The target was a transcription regulator PadR N-terminal domain-containing protein: MKEKTIQDIFDVSQTFASGKRLLLLFILHDEPMGYTMITKYFERVGVPIGSSEVYKHLKQLLDGGFITKKGNSYLLTLRGLKAVESTLEIVDTPPTIPELRLSFEGRQKAR

The starting design was a 64-residue minibinder: MSPIGAILWVIAHFKRNRPRSGREFRRVEREVLERFRGSPVEEAAKLMIKVIRRIHRRRYGPSQ

Co-folded model of the target and the binder:
Amino acid sequence: MKEKTIQDIFDVSQTFASGKRLLLLFILHDEPMGYTMITKYFERVGVPIGSSEVYKHLKQLLDGGFITKKGNSYLLTLRGLKAVESTLEIVDTPPTIPELRLSFEGRQKAR
Amino acid sequence: MSPIGAILWVIAHFKRNRPRSGREFRRVEREVLERFRGSPVEEAAKLMIKVIRRIHRRRYGPSQ
């Protein structure tokens, strides 16, 4: 149980470590599809990718539970959908100092 | 502009305009499509529109 939770955290971190892996989640969010269509989709959006590279990303997403395979197609799990939604939330968030941090100086005057 | 740059631009555009209905969504979508018409990154922008559309439909239901 605890080991699976730690692995899940690591898998989330690894998903965000690759822009192509995030893009793969976006592609599969559009619709379920197989390896050949995924490769064509990467080409279509202008992001070159090698065939072994696609398999590596698919395996990592499968192992992390972000996608599953049904027949010859891959599709997002609920975790995969949440990853897409969370990514959109993060990129929309301004890189500014939060209000809580600004008021923190008043509480830390004894430093 | 890179394909990732186009994706980020589309996300920011939809967040700024915050469409709440199918009609508003189509208006914002049209603005994005016009912005990227004929661009090398048009397909990346279209992908992002599709992602946002599906999330919007889950939140507000089918287009009116």
């Amino acid at each position: 149980m605890k080991e699976k939770t730690i692995q899940d955290i690591f898998d989330v971190s690894q998903t965000f470590a690759s822009g192509k892996r995030l893009l793969l989640l976006f592609i599969l969010h559009d619709e379920p599809m197989g390896y050949t269509m995924i490769t064509k989709y990467f080409e279509r959006v202008g992001v070159p990718i090698g065939s072994s590279e696609v398999y590596k990303h698919l395996k990592q997403l499968l192992d992390g539970g972000f996608i599953t395979k049904k027949g010859n197609s891959y599709l997002l799990t609920l975790r995969g959908l949440k990853a897409v939604e969370s990514t959109l939330e993060i990129v929309d968030t301004p890189p500014t100092i939060p209000e809580l941090r600004l008021s923190f100086e008043g509480r830390q005057k004894a430093r | 502009m890179s394909p990732i740059g186009a994706i980020l631009w589309v996300i920011a555009h939809f967040k700024r305009n915050r469409p709440r209905s199918g009609r508003e969504f189509r208006r914002v979508e049209r603005e994005v499509l016009e912005r990227f018409r004929g661009s090398p990154v048009e397909e990346a922008a279209k992908l992002m529109i599709k992602v946002i559309r599906r999330i919007h439909r889950r939140r507000y239901g089918p287009s009116q």

The site was largely helical. From binder helix 3, Leu47, Met48 and Val51 surrounded the target's Phe26, while Glu43, Lys50 and Arg58 formed salt bridges with the target's Arg44, Asp30 and Glu85, respectively. From helix 1, Pro3 lay against the target's Gly46 and Val47, Ile11 against its Leu88 and Val91, and Lys15 against its Asp92.

All structures and changes in binding described here were predicted, not measured. Each design was made from, and compared with, the best one so far, termed the baseline.

## Design 1: P3H+V51M

With P3H+V51M in place, the binder was predicted to underperform the baseline. Its Pro3 had rested on a target loop, and Val51 on the target's Phe26 and His29. The variant could not be placed reliably; either larger side chain may have crowded its site.

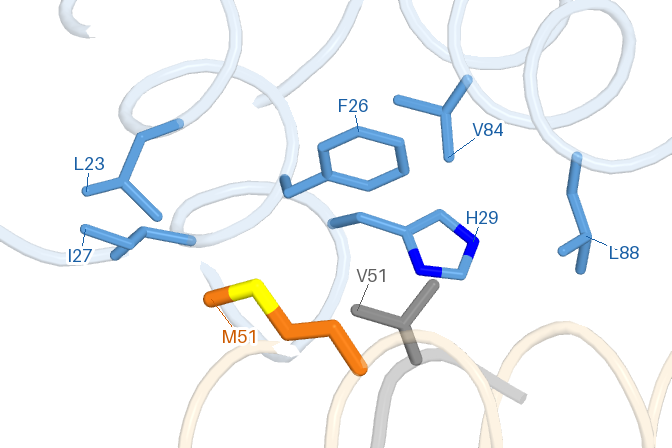
V51M is shown with the old side chain in gray, the new one in orange and target residues, including Phe26 and His29, in blue. The close-ups each come from a single predicted structure, whose polar contacts are dashed; the text follows the consensus of the predictions, so the two can differ.

## Design 2: R18N+L47W

Per the model, binding moved downward after R18N+L47W. The binder's Arg18 had only grazed the target, whereas Leu47 had nestled among the target's Phe26, Ile27, Tyr41 and Val45. No dependable complex emerged. Tryptophan was plausibly too bulky, although its effect was not isolated.

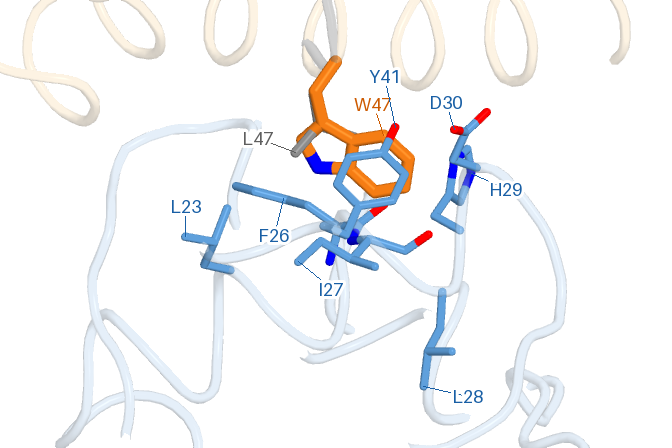
L47W is overlaid on the baseline's pose near target Phe26, Ile27 and Tyr41.

## Design 3: V51T

The V51T binder was expected to bind more weakly than the baseline. Its placement on the target became uncertain. Threonine resembles valine in shape but replaces a methyl with a hydroxyl, suggesting that the surface at the target's Phe26 and His29 preferred a nonpolar partner.

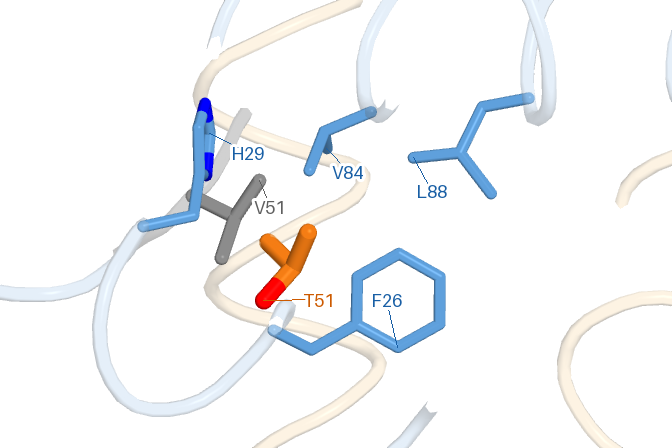
V51T is shown beside target Phe26, His29, Val84 and Leu88.

## Design 4: L47M+R54K

In silico, the affinity of L47M+R54K declined relative to the baseline. The binder's Arg54 had hydrogen-bonded to the target backbone at His29 and Asp30, next to the hydrophobic patch holding binder Leu47. Flexible methionine may have fitted that patch less well, but no trustworthy pose supported this, and the swaps were not separated.

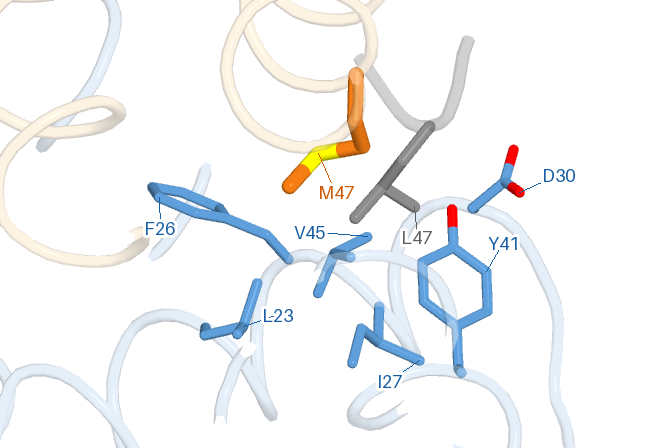
L47M is shown among target Phe26, Ile27, Tyr41 and Val45.

## Design 5: E43D+I55Y

For this binder, E43D+I55Y was predicted to be roughly binding-neutral, and the baseline stayed unchanged. The shorter Asp43 still touched the target's Arg44 and Val45 but lost the salt bridge. Binder Tyr55 kept isoleucine's contacts with target Glu85 and Leu88, and binder Lys15 gained a hydrogen bond to the backbone of target Val91. These changes may have been minor or may have offset each other.

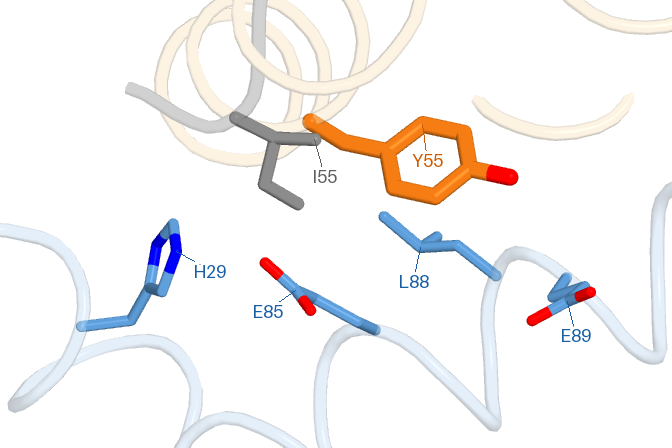
I55Y is shown beside target Glu85 and Leu88.

## Design 6: R18E+A44E

Variant R18E+A44E was computed to be affinity-lowering. The binder's Arg18 and Ala44 had merely brushed the target's Asp92 and Val45, respectively, and the variant had no well-defined binding mode. Glutamate could have been unfavorable at either position, facing an acid at one and a hydrophobic side chain at the other.

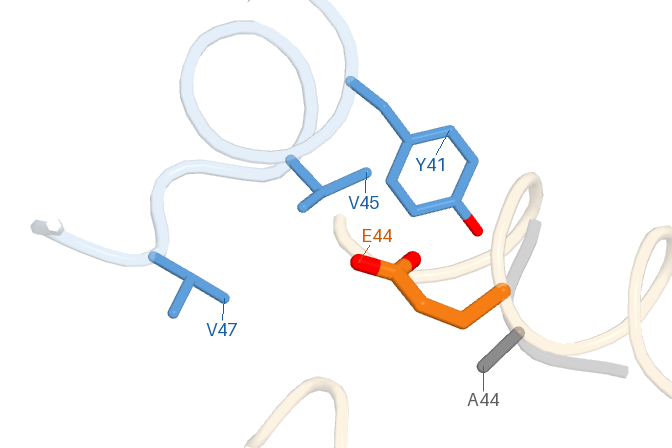
A44E is shown near target Tyr41, Val45 and Val47.

## Design 7: L47I+R58K

Carrying L47I+R58K, the modelled binder fell short of the baseline. Its new contacts could not be established. Isoleucine branches closer to the backbone than leucine and may have fitted poorly against the target's Phe26 and Ile27, while lysine may have weakened the salt bridge to the target's Glu85.

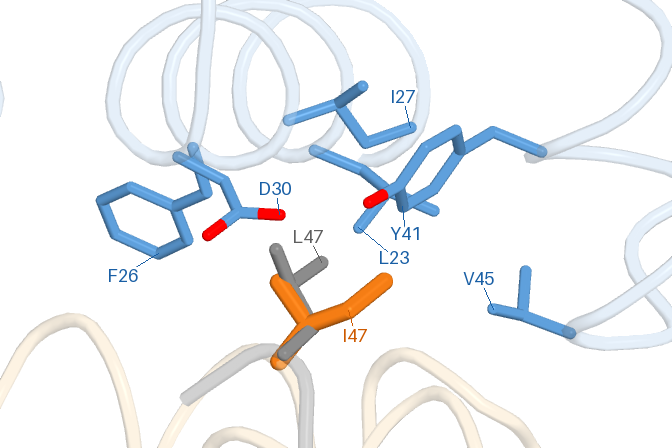
L47I is shown among target Phe26, Ile27, Tyr41 and Val45.

## Design 8: E43R+V51P

After E43R+V51P, predicted binding dropped below the baseline. No convincing pose was found, and both swaps offered possible causes. The first put a positive charge opposite the target's Arg44, and the second placed a helix-breaking proline where binder helix 3 met the target's Phe26.

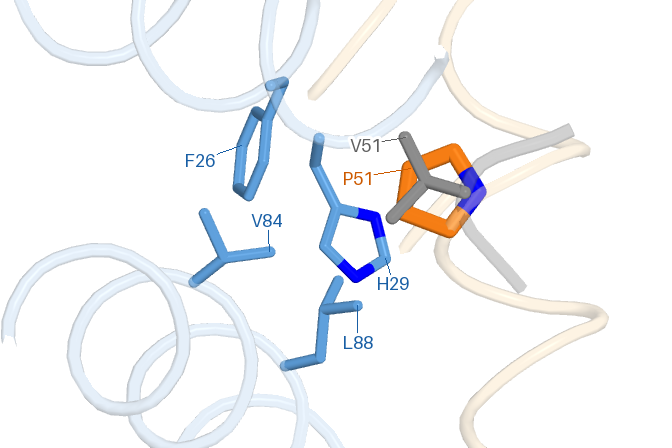
V51P is shown beside target Phe26 and His29.

## Design 9: K50R+I52H

The K50R+I52H binder was expected to bind more strongly, and it became the baseline. Its Arg50 retained the salt bridge to target Asp30, packed against that residue and added a hydrogen bond to target Tyr41, despite remaining near the like-charged target Arg44. Binder His52 lightly touched target Leu88, whereas isoleucine had made no persistent contact. Elsewhere, binder Leu47 reached target Asp30, and binder Met48 lost target Leu88. Arginine's broad guanidinium group offered a plausible explanation, but the gain belonged to the pair.

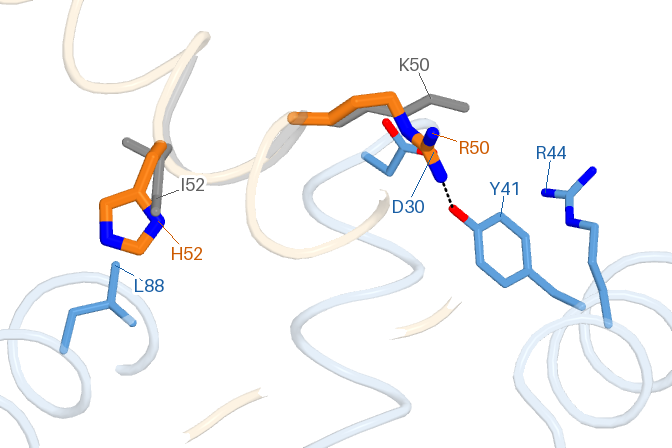
K50R+I52H is shown with target Asp30, Tyr41, Arg44 and Leu88.

## Design 10: L47W+M48W

In silico, affinity declined sharply with L47W+M48W. The binder's Leu47 and Met48 had both pressed against the target's Phe26, and the variant could not be positioned with confidence. Adjacent tryptophans probably demanded more room than the center of the interface offered.

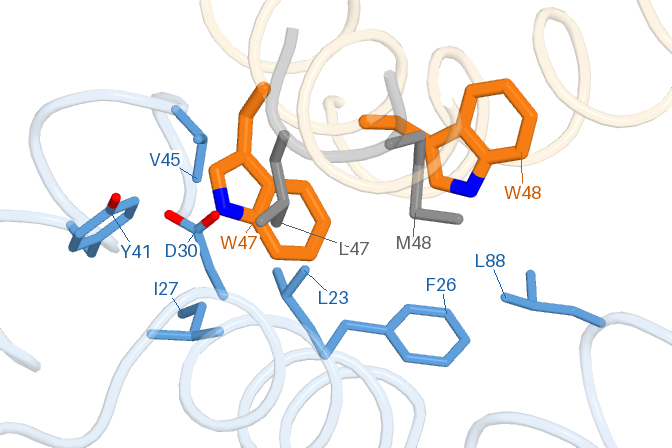
L47W+M48W is shown around target Phe26, Ile27, Tyr41 and Leu88.

## Design 11: I55N

I55N was predicted to hinder binding severely. In the baseline, binder Ile55 had leaned on the target's Glu85; with asparagine, the complex was poorly defined. Since tyrosine had been tolerated in design 5, the position seemed to need substantial nonpolar surface more than an exact shape.

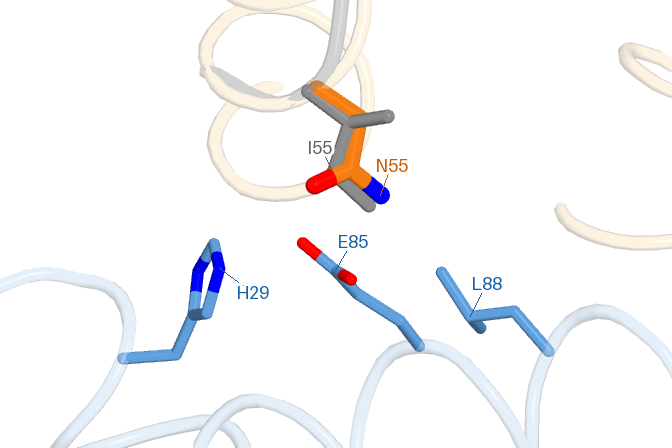
I55N is overlaid on the baseline's pose near target His29, Glu85 and Leu88.

## Design 12: I7K

Variant I7K was modelled as strongly affinity-lowering. Binder Ile7 had only skimmed the target's Leu23 and Phe26, so its contacts did not explain so large a loss. Lysine may have brought charge into a hydrophobic space or disturbed the binder's fold, but no reliable structure was available to tell.

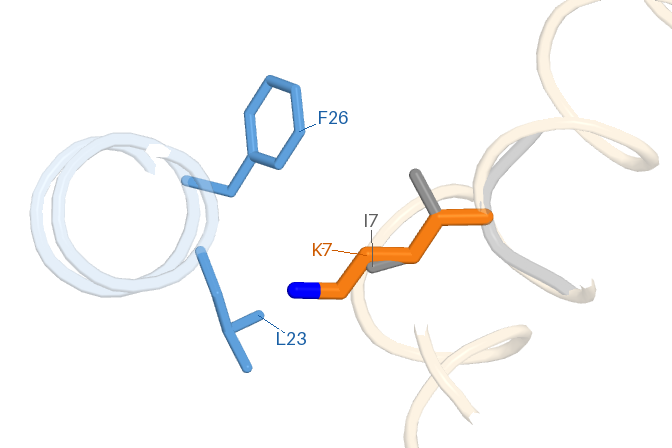
I7K is overlaid on the baseline's pose near target Leu23 and Phe26.

## Design 13: R50Y

With R50Y in place, the binder was predicted to underperform the baseline by a wide margin. Its pose was left unresolved. Uncharged tyrosine could not reproduce the salt bridge to target Asp30 that both lysine and arginine had made, pointing to a need for positive charge here.

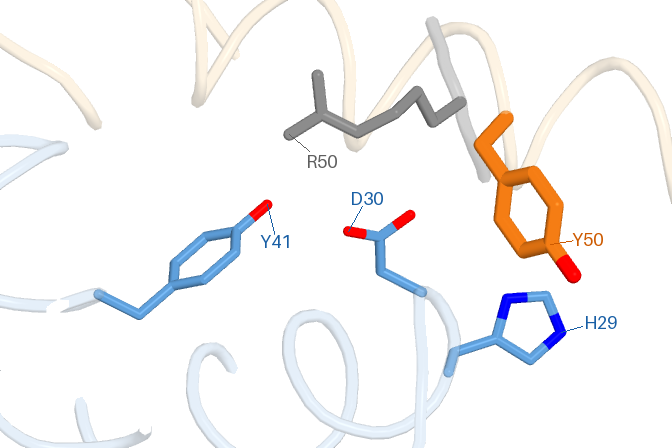
R50Y is shown beside target His29, Asp30 and Tyr41.

## Design 14: I4A+K15Y

Per the model, binding moved steeply downward after I4A+K15Y. Binder Ile4 had lacked a lasting target contact, and Lys15 had lain against the target's Asp92. The variant gave no credible complex. Losing a positive charge beside that acid may have mattered, as may losing bulk at binder position 4.

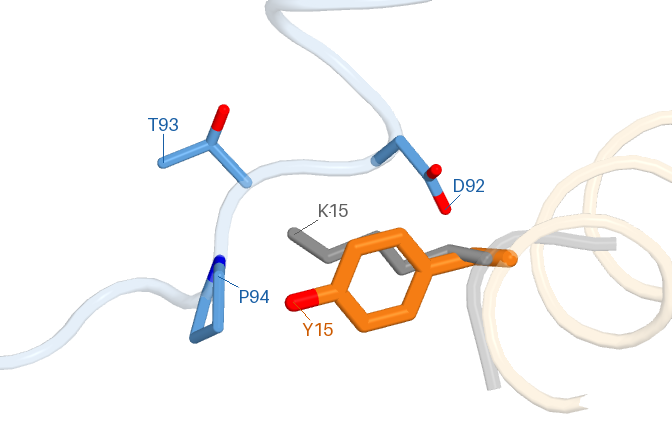
K15Y is shown near target Asp92, Thr93 and Pro94.

## Design 15: R54K+R58Y

The R54K+R58Y binder was expected to bind far more strongly, and it replaced the baseline. Its Lys54 preserved arginine's hydrogen bonds to the target backbone at His29 and Asp30. Binder Tyr58 made no consistent contact, giving up the packing against target Leu81 and the salt bridge to target Glu85. The contacts therefore did not explain the gain, and neither swap could be credited alone.

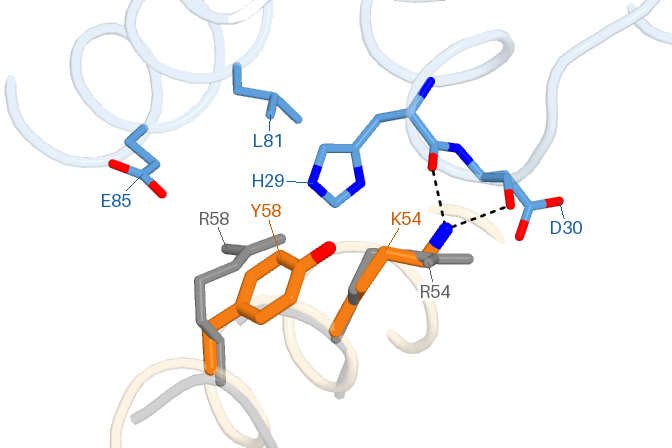
R54K+R58Y is shown with target His29, Asp30, Leu81 and Glu85.

## Design 16: P3A+E43R

The computed affinity of P3A+E43R fell far below the baseline. The binder could no longer be placed with any certainty. Alanine offered less surface to the target's Gly46 and Val47, and arginine probably repelled the target's Arg44. As in design 8, however, the charge reversal was not tested alone.

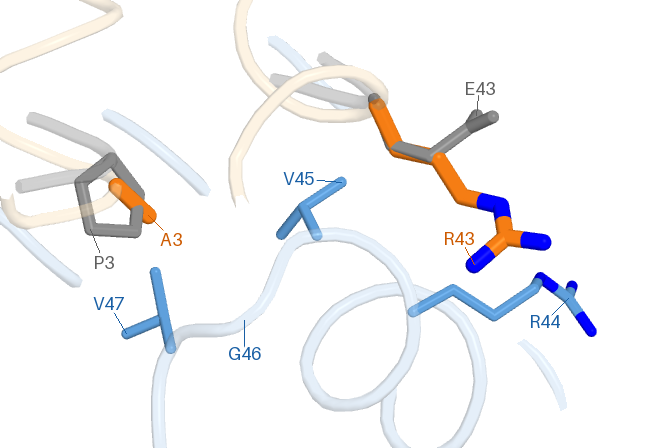
P3A+E43R is shown beside target Arg44, Val45, Gly46 and Val47.

## Design 17: I4F

I4F was predicted to help binding and was carried forward. Binder Ile4 had just grazed the target's Gly19, whereas Phe4 settled against the target's Gly19, Lys20, Leu23 and Val47. The larger aromatic side chain apparently covered a surface that isoleucine could scarcely reach.

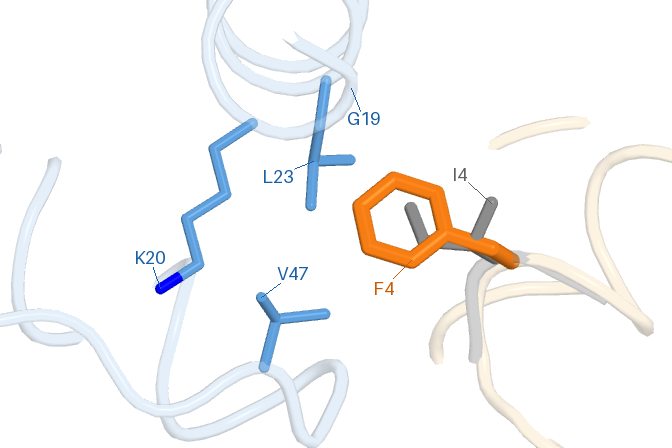
I4F is shown among target Gly19, Lys20, Leu23 and Val47.

## Design 18: L8F+M48F

Variant L8F+M48F was computed to lower affinity greatly. Binder Phe8 kept the contact with target Val91, and Phe48 reached target Leu88 as well as Phe26. However, binder Ala12 parted from target Asp92, and binder Lys15 lost its hydrogen bonds to the target backbone at Glu89 and Val91. The added bulk may have pushed this end of helix 1 away.

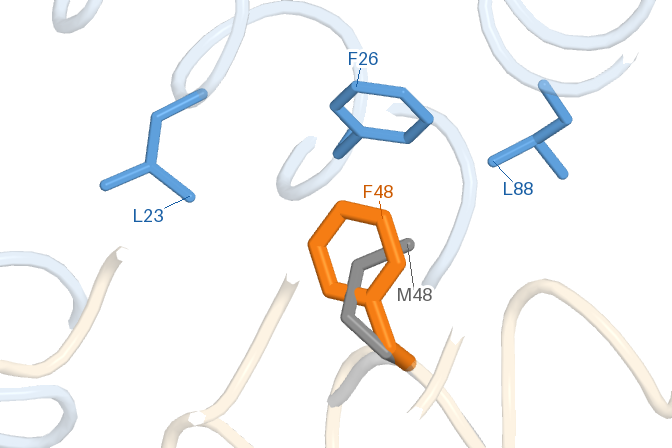
M48F is shown beside target Leu23, Phe26 and Leu88.

## Design 19: I11M

With I11M in place, the modelled binder underperformed the baseline. Its Met11 still met the target's Leu88 and Val91, and its Ile55 gained contacts with target Glu85 and Leu88. Yet the binder's Leu8 and Ala12 lost the target's Val91 and Asp92, respectively, and its Lys15 lost the hydrogen bond to the backbone of target Glu89. The longer side chain may have shifted helix 1.

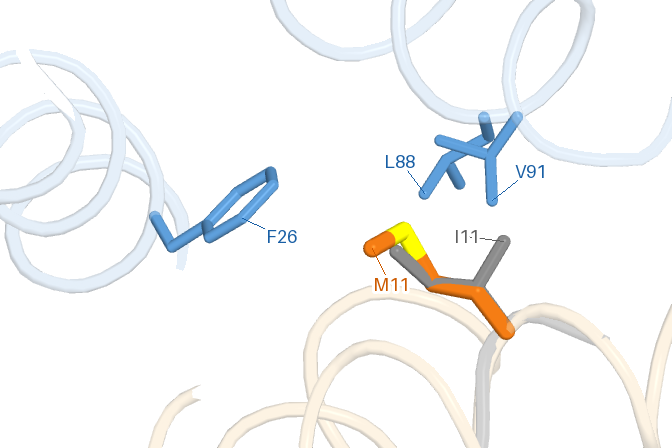
I11M is shown near target Phe26, Leu88 and Val91.

## What the predictions favored

Design 17, carrying K50R+I52H, R54K+R58Y and I4F, ranked best, with a confidently modelled interface and predicted binding far above the start. Its sequence was: MSPFGAILWVIAHFKRNRPRSGREFRRVEREVLERFRGSPVEEAAKLMIRVHRKIHRYRYGPSQ

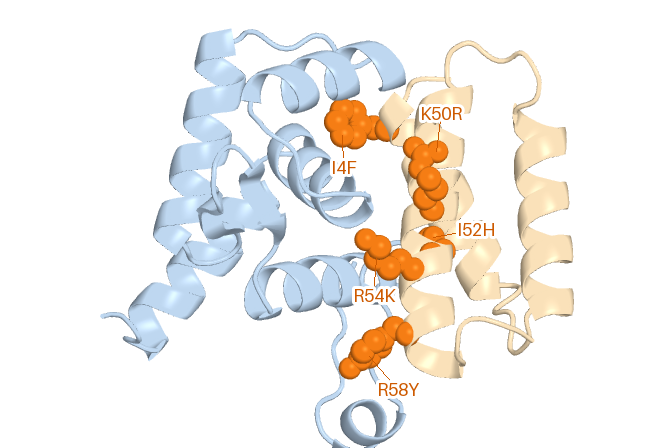
The final complex is shown with the target in pale blue, the binder in pale orange and the side chains that differ from the start as orange spheres.

On binder helix 3, the predictions favored medium-sized nonpolar side chains around the target's Phe26, supplied by Leu47, Met48 and Val51. Every design that altered them ranked lower, although only V51T was tested alone. Beside this core, they favored Arg50, pairing with the target's Asp30 and Tyr41, a hydrogen-bond donor such as lysine at position 54, and a sizeable, mostly nonpolar residue at 55. An acidic residue at binder position 43 suited the target's Arg44, whereas the salt bridge from position 58 was dispensable.

On binder helix 1, the predictions favored an aromatic ring at position 4, next to Pro3, to cover the target's Leu23 and Val47. The binder's Leu8 and Ile11 lay against target Val91, its small Ala12 against target Asp92, and its Lys15 hydrogen-bonded to the neighboring target backbone. Binder Arg16 and Arg18 complemented the target's acidic Asp92 and Glu89. The swaps to avoid, by these predictions, were those that added bulk or polarity to the core, put positive charge at binder position 7 or probably 43, or loosened helix 1 from the target's Glu89 to Asp92 stretch.